Interviewer: Which surface does the binder cover? The target is TsaB, the dimerization subunit of the tRNA threonylcarbamoyltransferase complex, from Acidobacteriaceae, and the binder is an 89-residue miniprotein.

Target sequence: MLLAIDTCGNTGTIALALREGESMMVIGTAELAGKTYSAMLVPRLRELFEAHHVDRQHIEAIVVVNGPGSFTGVRVGLSAVKGLAEVLATPIIAVSRLQVLAHKEQKRFAALDAGRGEFYFRDDNPGAPSEALLTLGELRDAAPAASELVVCEEKVAAAFPEACLVTAPTATDALAVALPRLRAGDFDDLASLDGNYLRRSDAELFARKPEAVAGKTQSA

Starting binder: MIDPREMARELERMMAGEADFHFLAWFHRGYRALAGTPGEEEFLREALEIARRNPEKLLPDFTLEDIAWYLGDEEPARVLWRLVEEARR

Computed backbone of the complex, before any changes:
């Protein structure tokens, strides 16, 4: 059985699926309000498993969306999944939120708002996929055929009216992206797995903040 | 051999930011490794000190049933629940 968790956007999602040979069947889903992730993730998981009469010991692998997205949401989801995987001794597959977004429409490009006039961007080139933090001008240069750009935020769609505007990625969408890796037994290393923080200065800034985070900066 | 102080230092590095779920897995691992040994008392003392230093990040709305479900292990869940309640006094 497979569990997927995505807390990187404004709405968190959970998906529970049965693995059937080369495919899977989603048997249950749940949603989390954005500001309630840390408080509600475990209660919603327990409710979901109880509602479908499934035992947590039957989890074979956990899929987690590790960003980019909400900084707090990425960390909450990743820490919850890493802790659960440790106690279950289960493997993890982490997928990029941009990869999941591009996959929804089978398009080459995906973008998410990164704030400060910047965008998280993916070129889903099969031979050489890449992700970067880009300015608006850089994004327009990187995705010249905007009809091949998938977005899920109205603000971003306004800047790219020819882009494909879809609903936000979900944990169910993440399962579909992870399935080839799951079949191949291609799992992430639990100890080294971290968030997909394309804005590296934010990660460095939080790790080195003065007095307010003094206890945290010693871990770098 | 498991050293509770080194475990506690590693946990607090991982808890930088909003990583309160690491505390649950960390406690389960440490409790099951050290319960019934001379290291148990020091482990529980270190756990209580971490909980007191991080009141906003630890189990703010989880029930004992939620913790027991997450860990799949009722005994460490009860011990952790009492420890967190004590830290909040």
């Amino acid at each position: 059985m497979l569990l997927a968790i995505d807390t990187c956007g404004n709405t968190g999602t959970i998906a529970l699926a049965l693995r059937e040979g080369e495919s899977m069947m989603v048997i249950g889903t749940a949603e989390l309000a954005g500001k309630t992730y840390s408080a509600m993730l475990v209660p919603r998981l327990r409710e979901l498993f109880e509602a479908h009469h499934v035992d947590r010991q039957h989890i074979e692998a956990i899929v987690v969306v590790n960003g980019p997205g909400s900084f707090t949401g990425v960390r909450v989801g990743l820490s919850a999944v890493k802790g659960l995987a440790e106690v279950l001794a289960t493997p993890i597959i982490a997928v990029s939120r941009l990869q999941v977004l591009a996959h929804k429409e089978q398009k080459r490009f995906a973008a998410l708002d990164a704030g400060r006039g910047e965008f998280y961007f993916r070129d889903d080139n099969p031979g050489a996929p890449s992700e970067a933090l880009l300015t608006l001008g850089e994004l327009r240069d990187a995705a010249p055929a905007a009809s091949e750009l998938v977005v899920c935020e109205e603000k971003v769609a306004a800047a790219f009216p020819e882009a494909c505007l879809v609903t936000a990625p979900t944990a169910t969408d993440a399962l579909a992206v992870a399935l080839p890796r799951l079949r191949a037994g291609d799992f992430d290393d639990l100890a080294s797995l971290d968030g997909n923080y394309l804005r590296r200065s934010d990660a460095e800034l939080f790790a080195r903040k003065p007095e307010a985070v003094a206890g945290k900066t010693q871990s770098a | 051999m498991i050293d509770p102080r080194e475990m506690a230092r590693e946990l607090e590095r991982m808890m930088a930011g909003e990583a309160d779920f690491h505390f649950l897995a960390w406690f389960h691992r440490g409790y099951r490794a050290l319960a019934g040994t001379p290291g148990e008392e020091e482990f529980l003392r270190e756990a209580l000190e971490i909980a007191r230093r991080n009141p906003e990040k630890l189990l703010p709305d989880f029930t004992l049933e939620d913790i027991a479900w997450y860990l799949g292990d009722e005994e460490p869940a009860r011990v952790l629940w009492r420890l967190v309640e004590e830290a909040r006094r």

Designer: It covers a helical patch where the target's Val42, Leu45, Phe49, Ala80, Leu84 and Val87 offer nonpolar surface, with the charged Arg46, Arg56 and Glu86 nearby. The binder meets it mainly with helices 2 and 4. All structures and effects on binding here are computed, not measured, and reflect how a structure prediction model rates the interface.

Interviewer: The first round is Tyr70→His, in the binder's helix 4. What does the tyrosine do?

Designer: It lies against the target's Val42, Gly83 and Leu84, hydrogen bonds to the backbone of Ala80 and Leu84, and has a backbone hydrogen bond with Arg56. With histidine, predicted affinity falls sharply, and the model cannot place the binder with confidence. The shorter, more polar ring probably can neither fill the site nor reach the same backbone partners. The starting design remains the parent, the best so far and the basis for the next substitution.

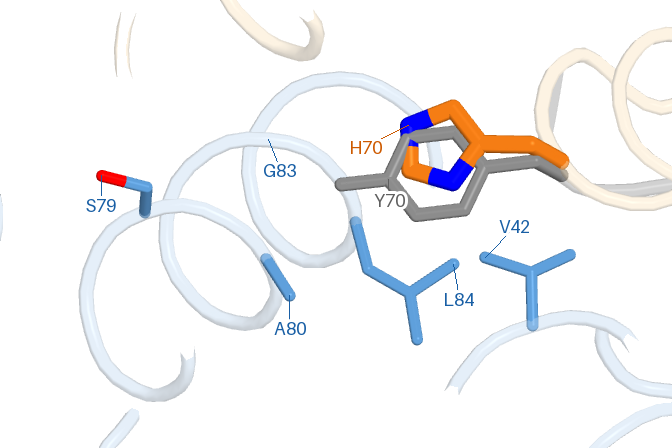
Tyr70→His, with the old side chain in gray, the new one in orange, and target residues Val42, Ser79, Ala80, Gly83 and Leu84 in blue. These views use one predicted model apiece and draw its polar contacts as dashes; the text goes by what most predictions agree on, which may be fewer bonds.

Interviewer: The binder's Arg29, in helix 2, forms a salt bridge with the target's Glu86. What about Arg29→His?

Designer: Predicted binding is weaker, so arginine stays. His29 keeps no consistent contact with the target. Being shorter and mostly uncharged, it is likely a poor partner for the glutamate.

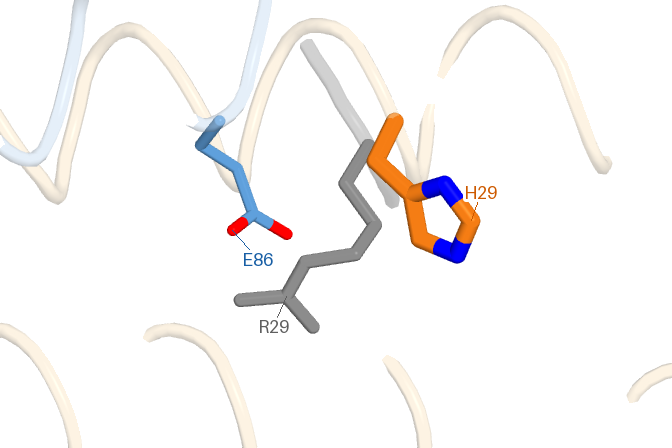
Arg29→His beside the target's Glu86.

Interviewer: Its neighbor His28 rests on the target's Val87. How does His28→Tyr fare?

Designer: The modelled interaction gets stronger, and this becomes the parent. Tyr28 still rests on Val87, and its larger, less polar ring may cover the valine better. Elsewhere, the binder's Arg29 now also packs against Glu86, while its Ala25 loses touch with the target's Gly83, and its Phe62 with Ala39 and Pro43. The gain may therefore involve some resettling of the interface.

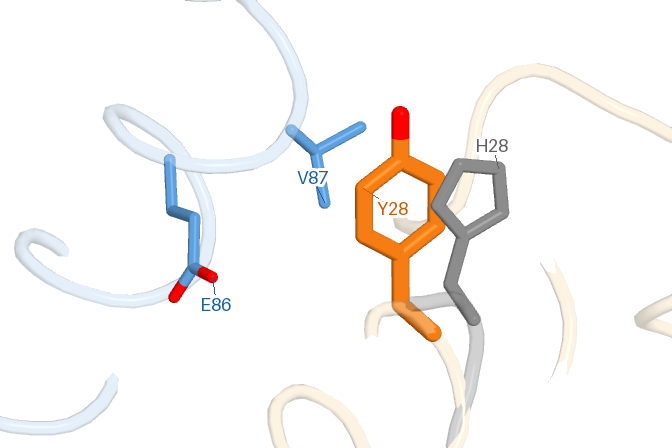
His28→Tyr with the target's Glu86 and Val87.

Interviewer: In helix 4, the binder's Leu71 only grazes the target's Arg56 and Val87. What does Leu71→Phe do?

Designer: It is predicted to be harmful and is dropped. Phe71 merely brushes Val87. Such faint contacts explain little, though leucine may fit the binder's own packing better.

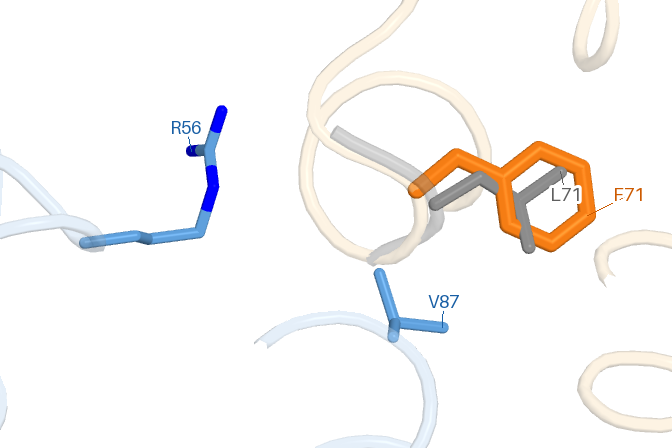
Leu71→Phe near the target's Arg56 and Val87.

Interviewer: And Arg29→Gly, where the parent's arginine both leans on and pairs with the target's Glu86?

Designer: Predicted affinity falls a long way, so the parent stands. Gly29 has no lasting target contact, and the binder shifts position. The salt bridge is gone, as with histidine, and glycine's flexibility may also loosen helix 2, which could account for the larger loss.

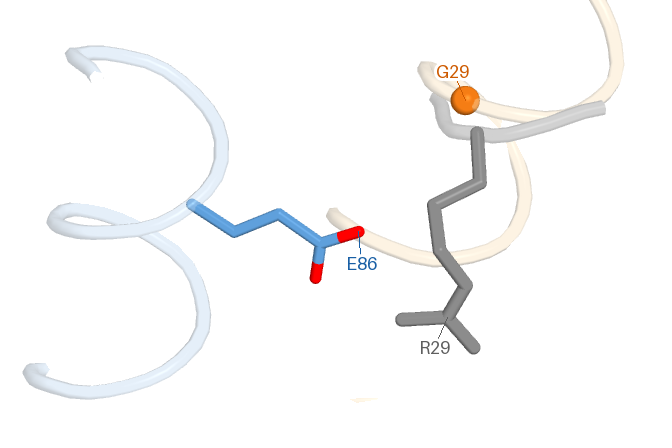
Arg29→Gly opposite the target's Glu86.

Interviewer: Back to the binder's Leu71, at the fringe of the target's Arg56 and Val87. What happens with Leu71→Glu?

Designer: This is predicted to be severely damaging, and leucine is kept. No reliable bound arrangement emerges, despite the positive Arg56 nearby. Together with the phenylalanine result, this suggests a position that needs a nonpolar side chain of leucine's shape, perhaps to support the fold.

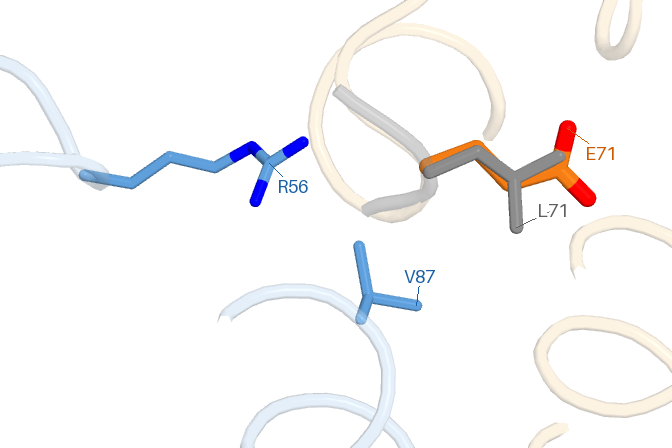
Leu71→Glu near the target's Arg56 and Val87.

Interviewer: The binder's Phe21, in helix 2, sits against the target's Val42, Val76, Ser79 and Ala80. What comes of Phe21→Val?

Designer: Predicted binding is much weaker, and the substitution is discarded. Val21 reaches only Ser79 and Ala80, and the binder moves. Its His22 picks up packing with Ser79, while its Asp66 loses the target's Val42. Valine is nonpolar too, but seems too small to span the surface that the ring covers.

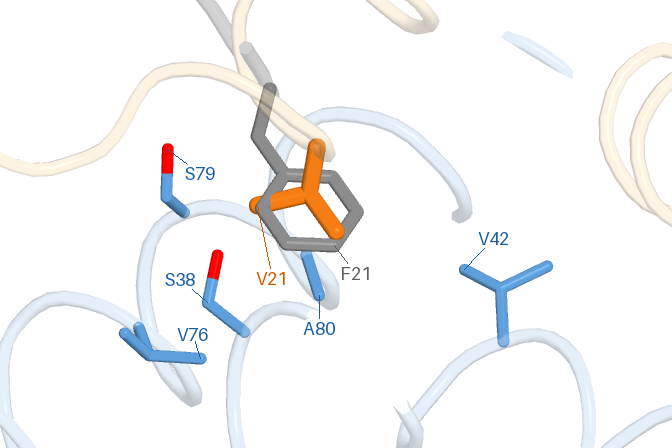
Phe21→Val among the target's Ser38, Val42, Val76, Ser79 and Ala80.

Interviewer: In the parent, Glu18 of helix 2 lies along the target's Arg75 and makes a salt bridge with it. How about Glu18→Trp?

Designer: The modelled interaction gets weaker, so glutamate remains. Trp18 spreads over the target's Phe71, Thr72, Arg75 and Val76, and the binder's His22 gains a hydrogen bond to Ser79. The broader contact apparently does not repay the lost charge pair. Touching more of the target need not make a design better.

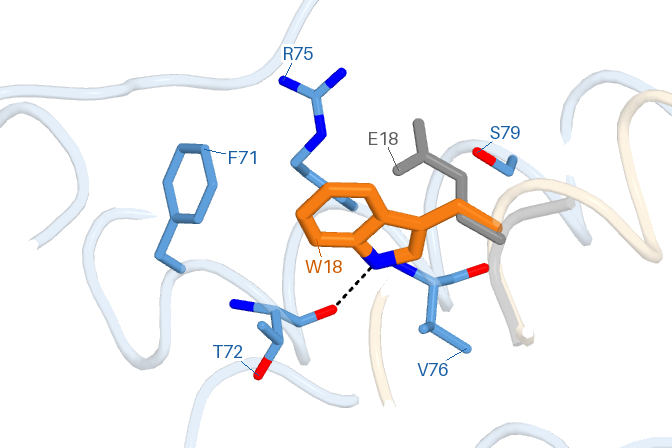
Glu18→Trp with the target's Phe71, Thr72, Arg75, Val76 and Ser79.

Interviewer: The binder's Asp66, in helix 4, contacts the target's Val42 and Pro43 and forms a salt bridge with Arg46. What does Asp66→Val bring?

Designer: A steep fall in predicted affinity, leaving the parent as it is. The model finds no convincing placement for this variant. Valine might seem suited to the nonpolar neighbors, but it cannot pair with Arg46, and its branched shape is not ideal in a helix. Either could contribute.

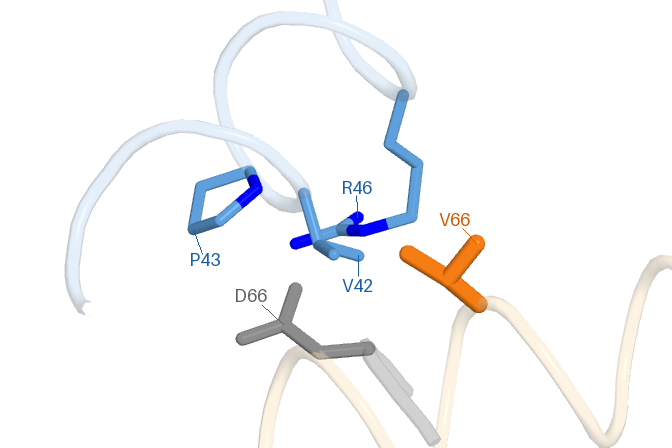
Asp66→Val, laid onto the parent's pose, with the target's Val42, Pro43 and Arg46.

Interviewer: A turn along that helix, Trp69 covers the target's Leu45, Arg46, Phe49 and Arg56, with a backbone hydrogen bond to Arg56. What is the prediction for Trp69→Glu?

Designer: It is predicted to be very harmful, and tryptophan stays. The binder's position becomes uncertain. Although arginines flank this site, the need is probably for a broad ring over their aliphatic stems and over Leu45 and Phe49, which a carboxylate cannot supply.

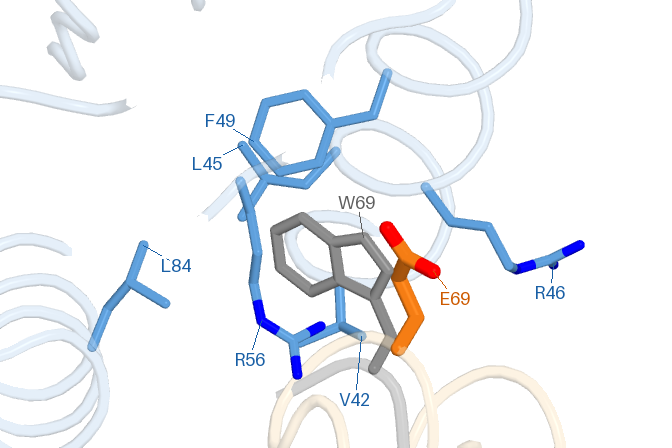
Trp69→Glu among the target's Val42, Leu45, Arg46, Phe49, Arg56 and Leu84.

Interviewer: What if the binder's Arg29, the salt-bridge partner of the target's Glu86, changes by Arg29→Gln?

Designer: Predicted binding is weaker, and arginine is retained. Gln29 only skims Glu86 and Val87, and the binder sits differently. Histidine, glycine and glutamine all give up the salt bridge, which suggests that reach and positive charge matter here, and that polarity alone is not enough.

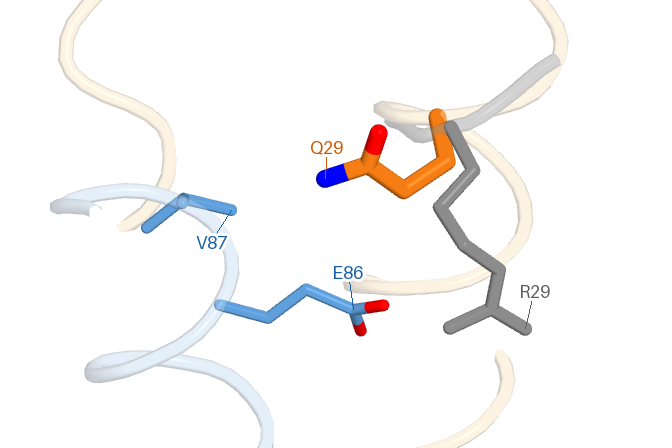
Arg29→Gln beside the target's Glu86 and Val87.

Interviewer: The binder's Met15 is in the loop before helix 2 and has no regular contact with the target. What does Met15→Pro do?

Designer: Predicted affinity rises markedly, and this variant, which still carries Tyr28, becomes the parent. Pro15 does not engage the target either, although the binder's Tyr70 now packs against Ala80. The contacts hardly explain so large a gain. Proline restricts the backbone, so it may steady the loop and help position the helix that bears Glu18 and Phe21.

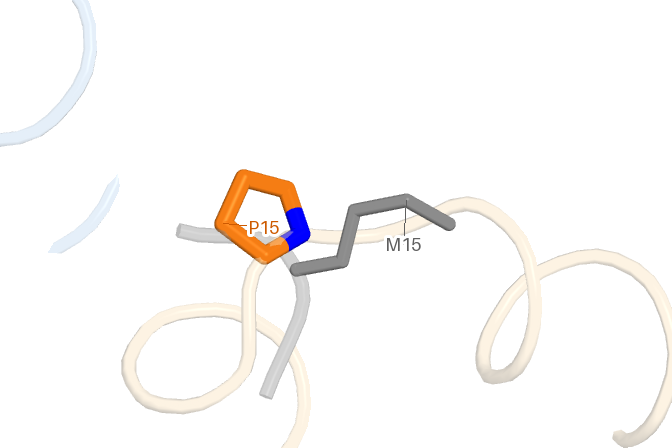
Met15→Pro, with no target residue close enough to be drawn.

Interviewer: Glu10, in the binder's helix 1, also makes no persistent target contact. How does Glu10→Arg turn out?

Designer: It is predicted to be harmless, but without benefit, so it is not carried forward. Arg10 stays clear of the target as well, which is presumably why reversing the charge matters so little.

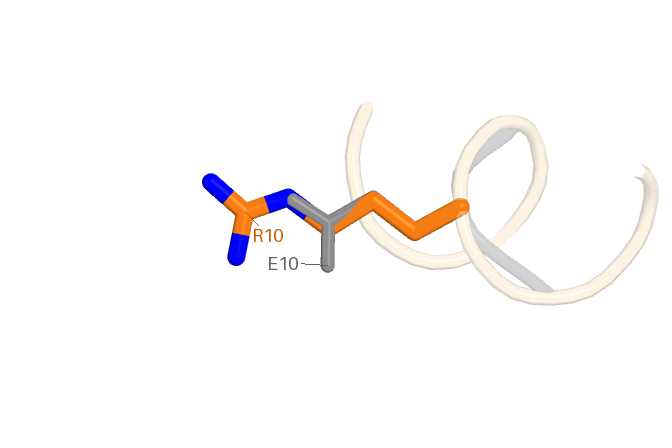
Glu10→Arg, with no target residue near enough to show.

Interviewer: In the current parent, Ala25 of helix 2 has no stable hold on the target. What about Ala25→Ser?

Designer: Predicted binding is essentially unchanged, and alanine stays. Ser25 lightly touches the target's Gly83 and Glu86. The added hydroxyl seems small enough to fit without finding a useful partner.

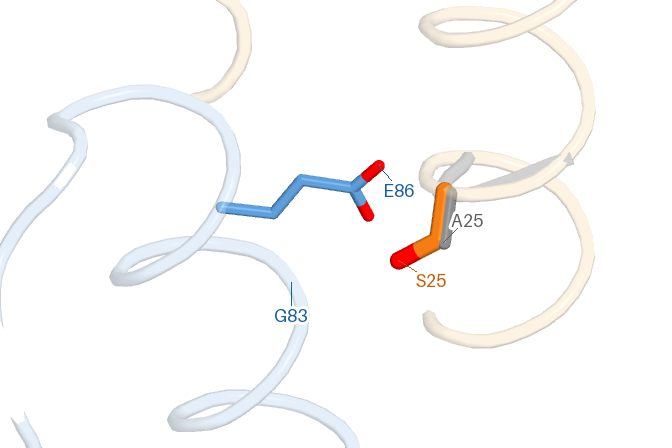
Ala25→Ser near the target's Gly83 and Glu86.

Interviewer: The binder's His22, in the same helix, hydrogen bonds to the target's Ser79 in this parent. What follows from His22→Arg?

Designer: The substitution is predicted to be tolerated, with no real gain, so the parent is unchanged. Arg22 forms no dependable target contact, and the binder's Phe62 comes away from the target's Val42. Those lost contacts appear to contribute little.

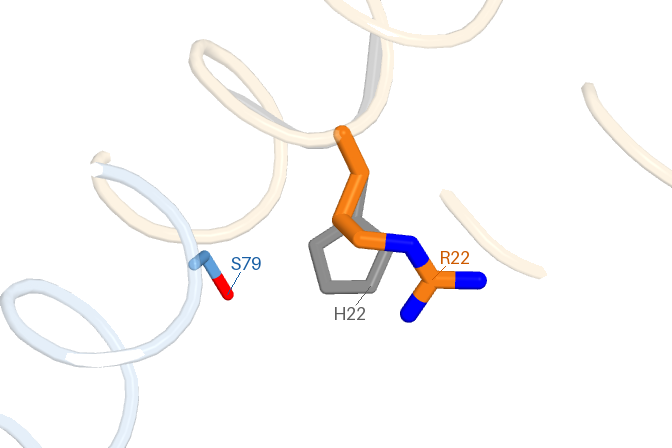
His22→Arg beside the target's Ser79.

Interviewer: The binder's own Glu42, in helix 3, has no sustained contact with the target. And Glu42→Arg?

Designer: The modelled interaction stays about as strong, and glutamate is kept. Arg42 does not reach the target either, so its charge probably has little bearing on the interface.

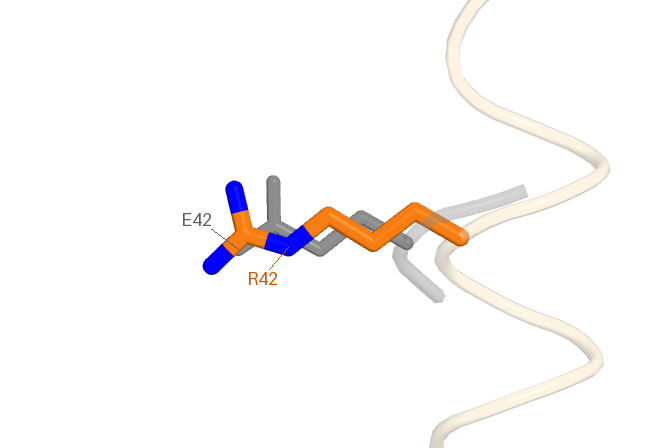
Glu42→Arg on the binder, with no target residue close enough to appear.

Interviewer: Which design comes out best overall?

Designer: The one with Met15→Pro + His28→Tyr. Its predicted binding is much stronger than the starting design's, and its interface is modelled with confidence.

Final binder: MIDPREMARELERMPAGEADFHFLAWFYRGYRALAGTPGEEEFLREALEIARRNPEKLLPDFTLEDIAWYLGDEEPARVLWRLVEEARR

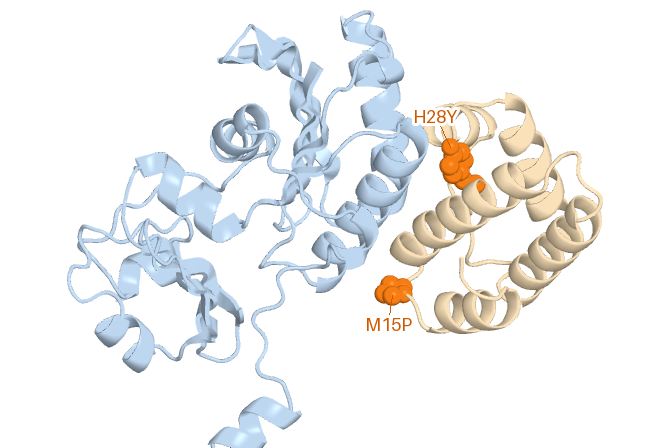
The whole final complex, with the target in pale blue, the binder in pale orange, and the side chains that differ from the start as orange spheres.

Interviewer: What does this target want from a binder?

Designer: The predictions favor large aromatic side chains on its nonpolar patch. The binder's Phe21 covers the target's Val42, Val76, Ser79 and Ala80, and Trp69 covers Leu45, Phe49 and the adjacent arginines. Tyr70 adds hydrogen bonds to the backbone of Ala80 and Leu84, while tyrosine is preferred to histidine at binder position 28, over Val87.

Around these, they favor complementary charges: the binder's Glu18 with the target's Arg75, Asp66 with Arg46, and Arg29 with Glu86. Residues with little or no target contact can matter too, with proline favored in the binder's loop at 15 and leucine at 71. Binder positions 10, 22, 25 and 42 accept the substitutions tried.

They weigh against shrinking the aromatic anchors, putting an acid at binder position 69 or 71 just because an arginine is near, adding bulk at 71, and trading a salt bridge for a neutral side chain, even one that touches more of the target.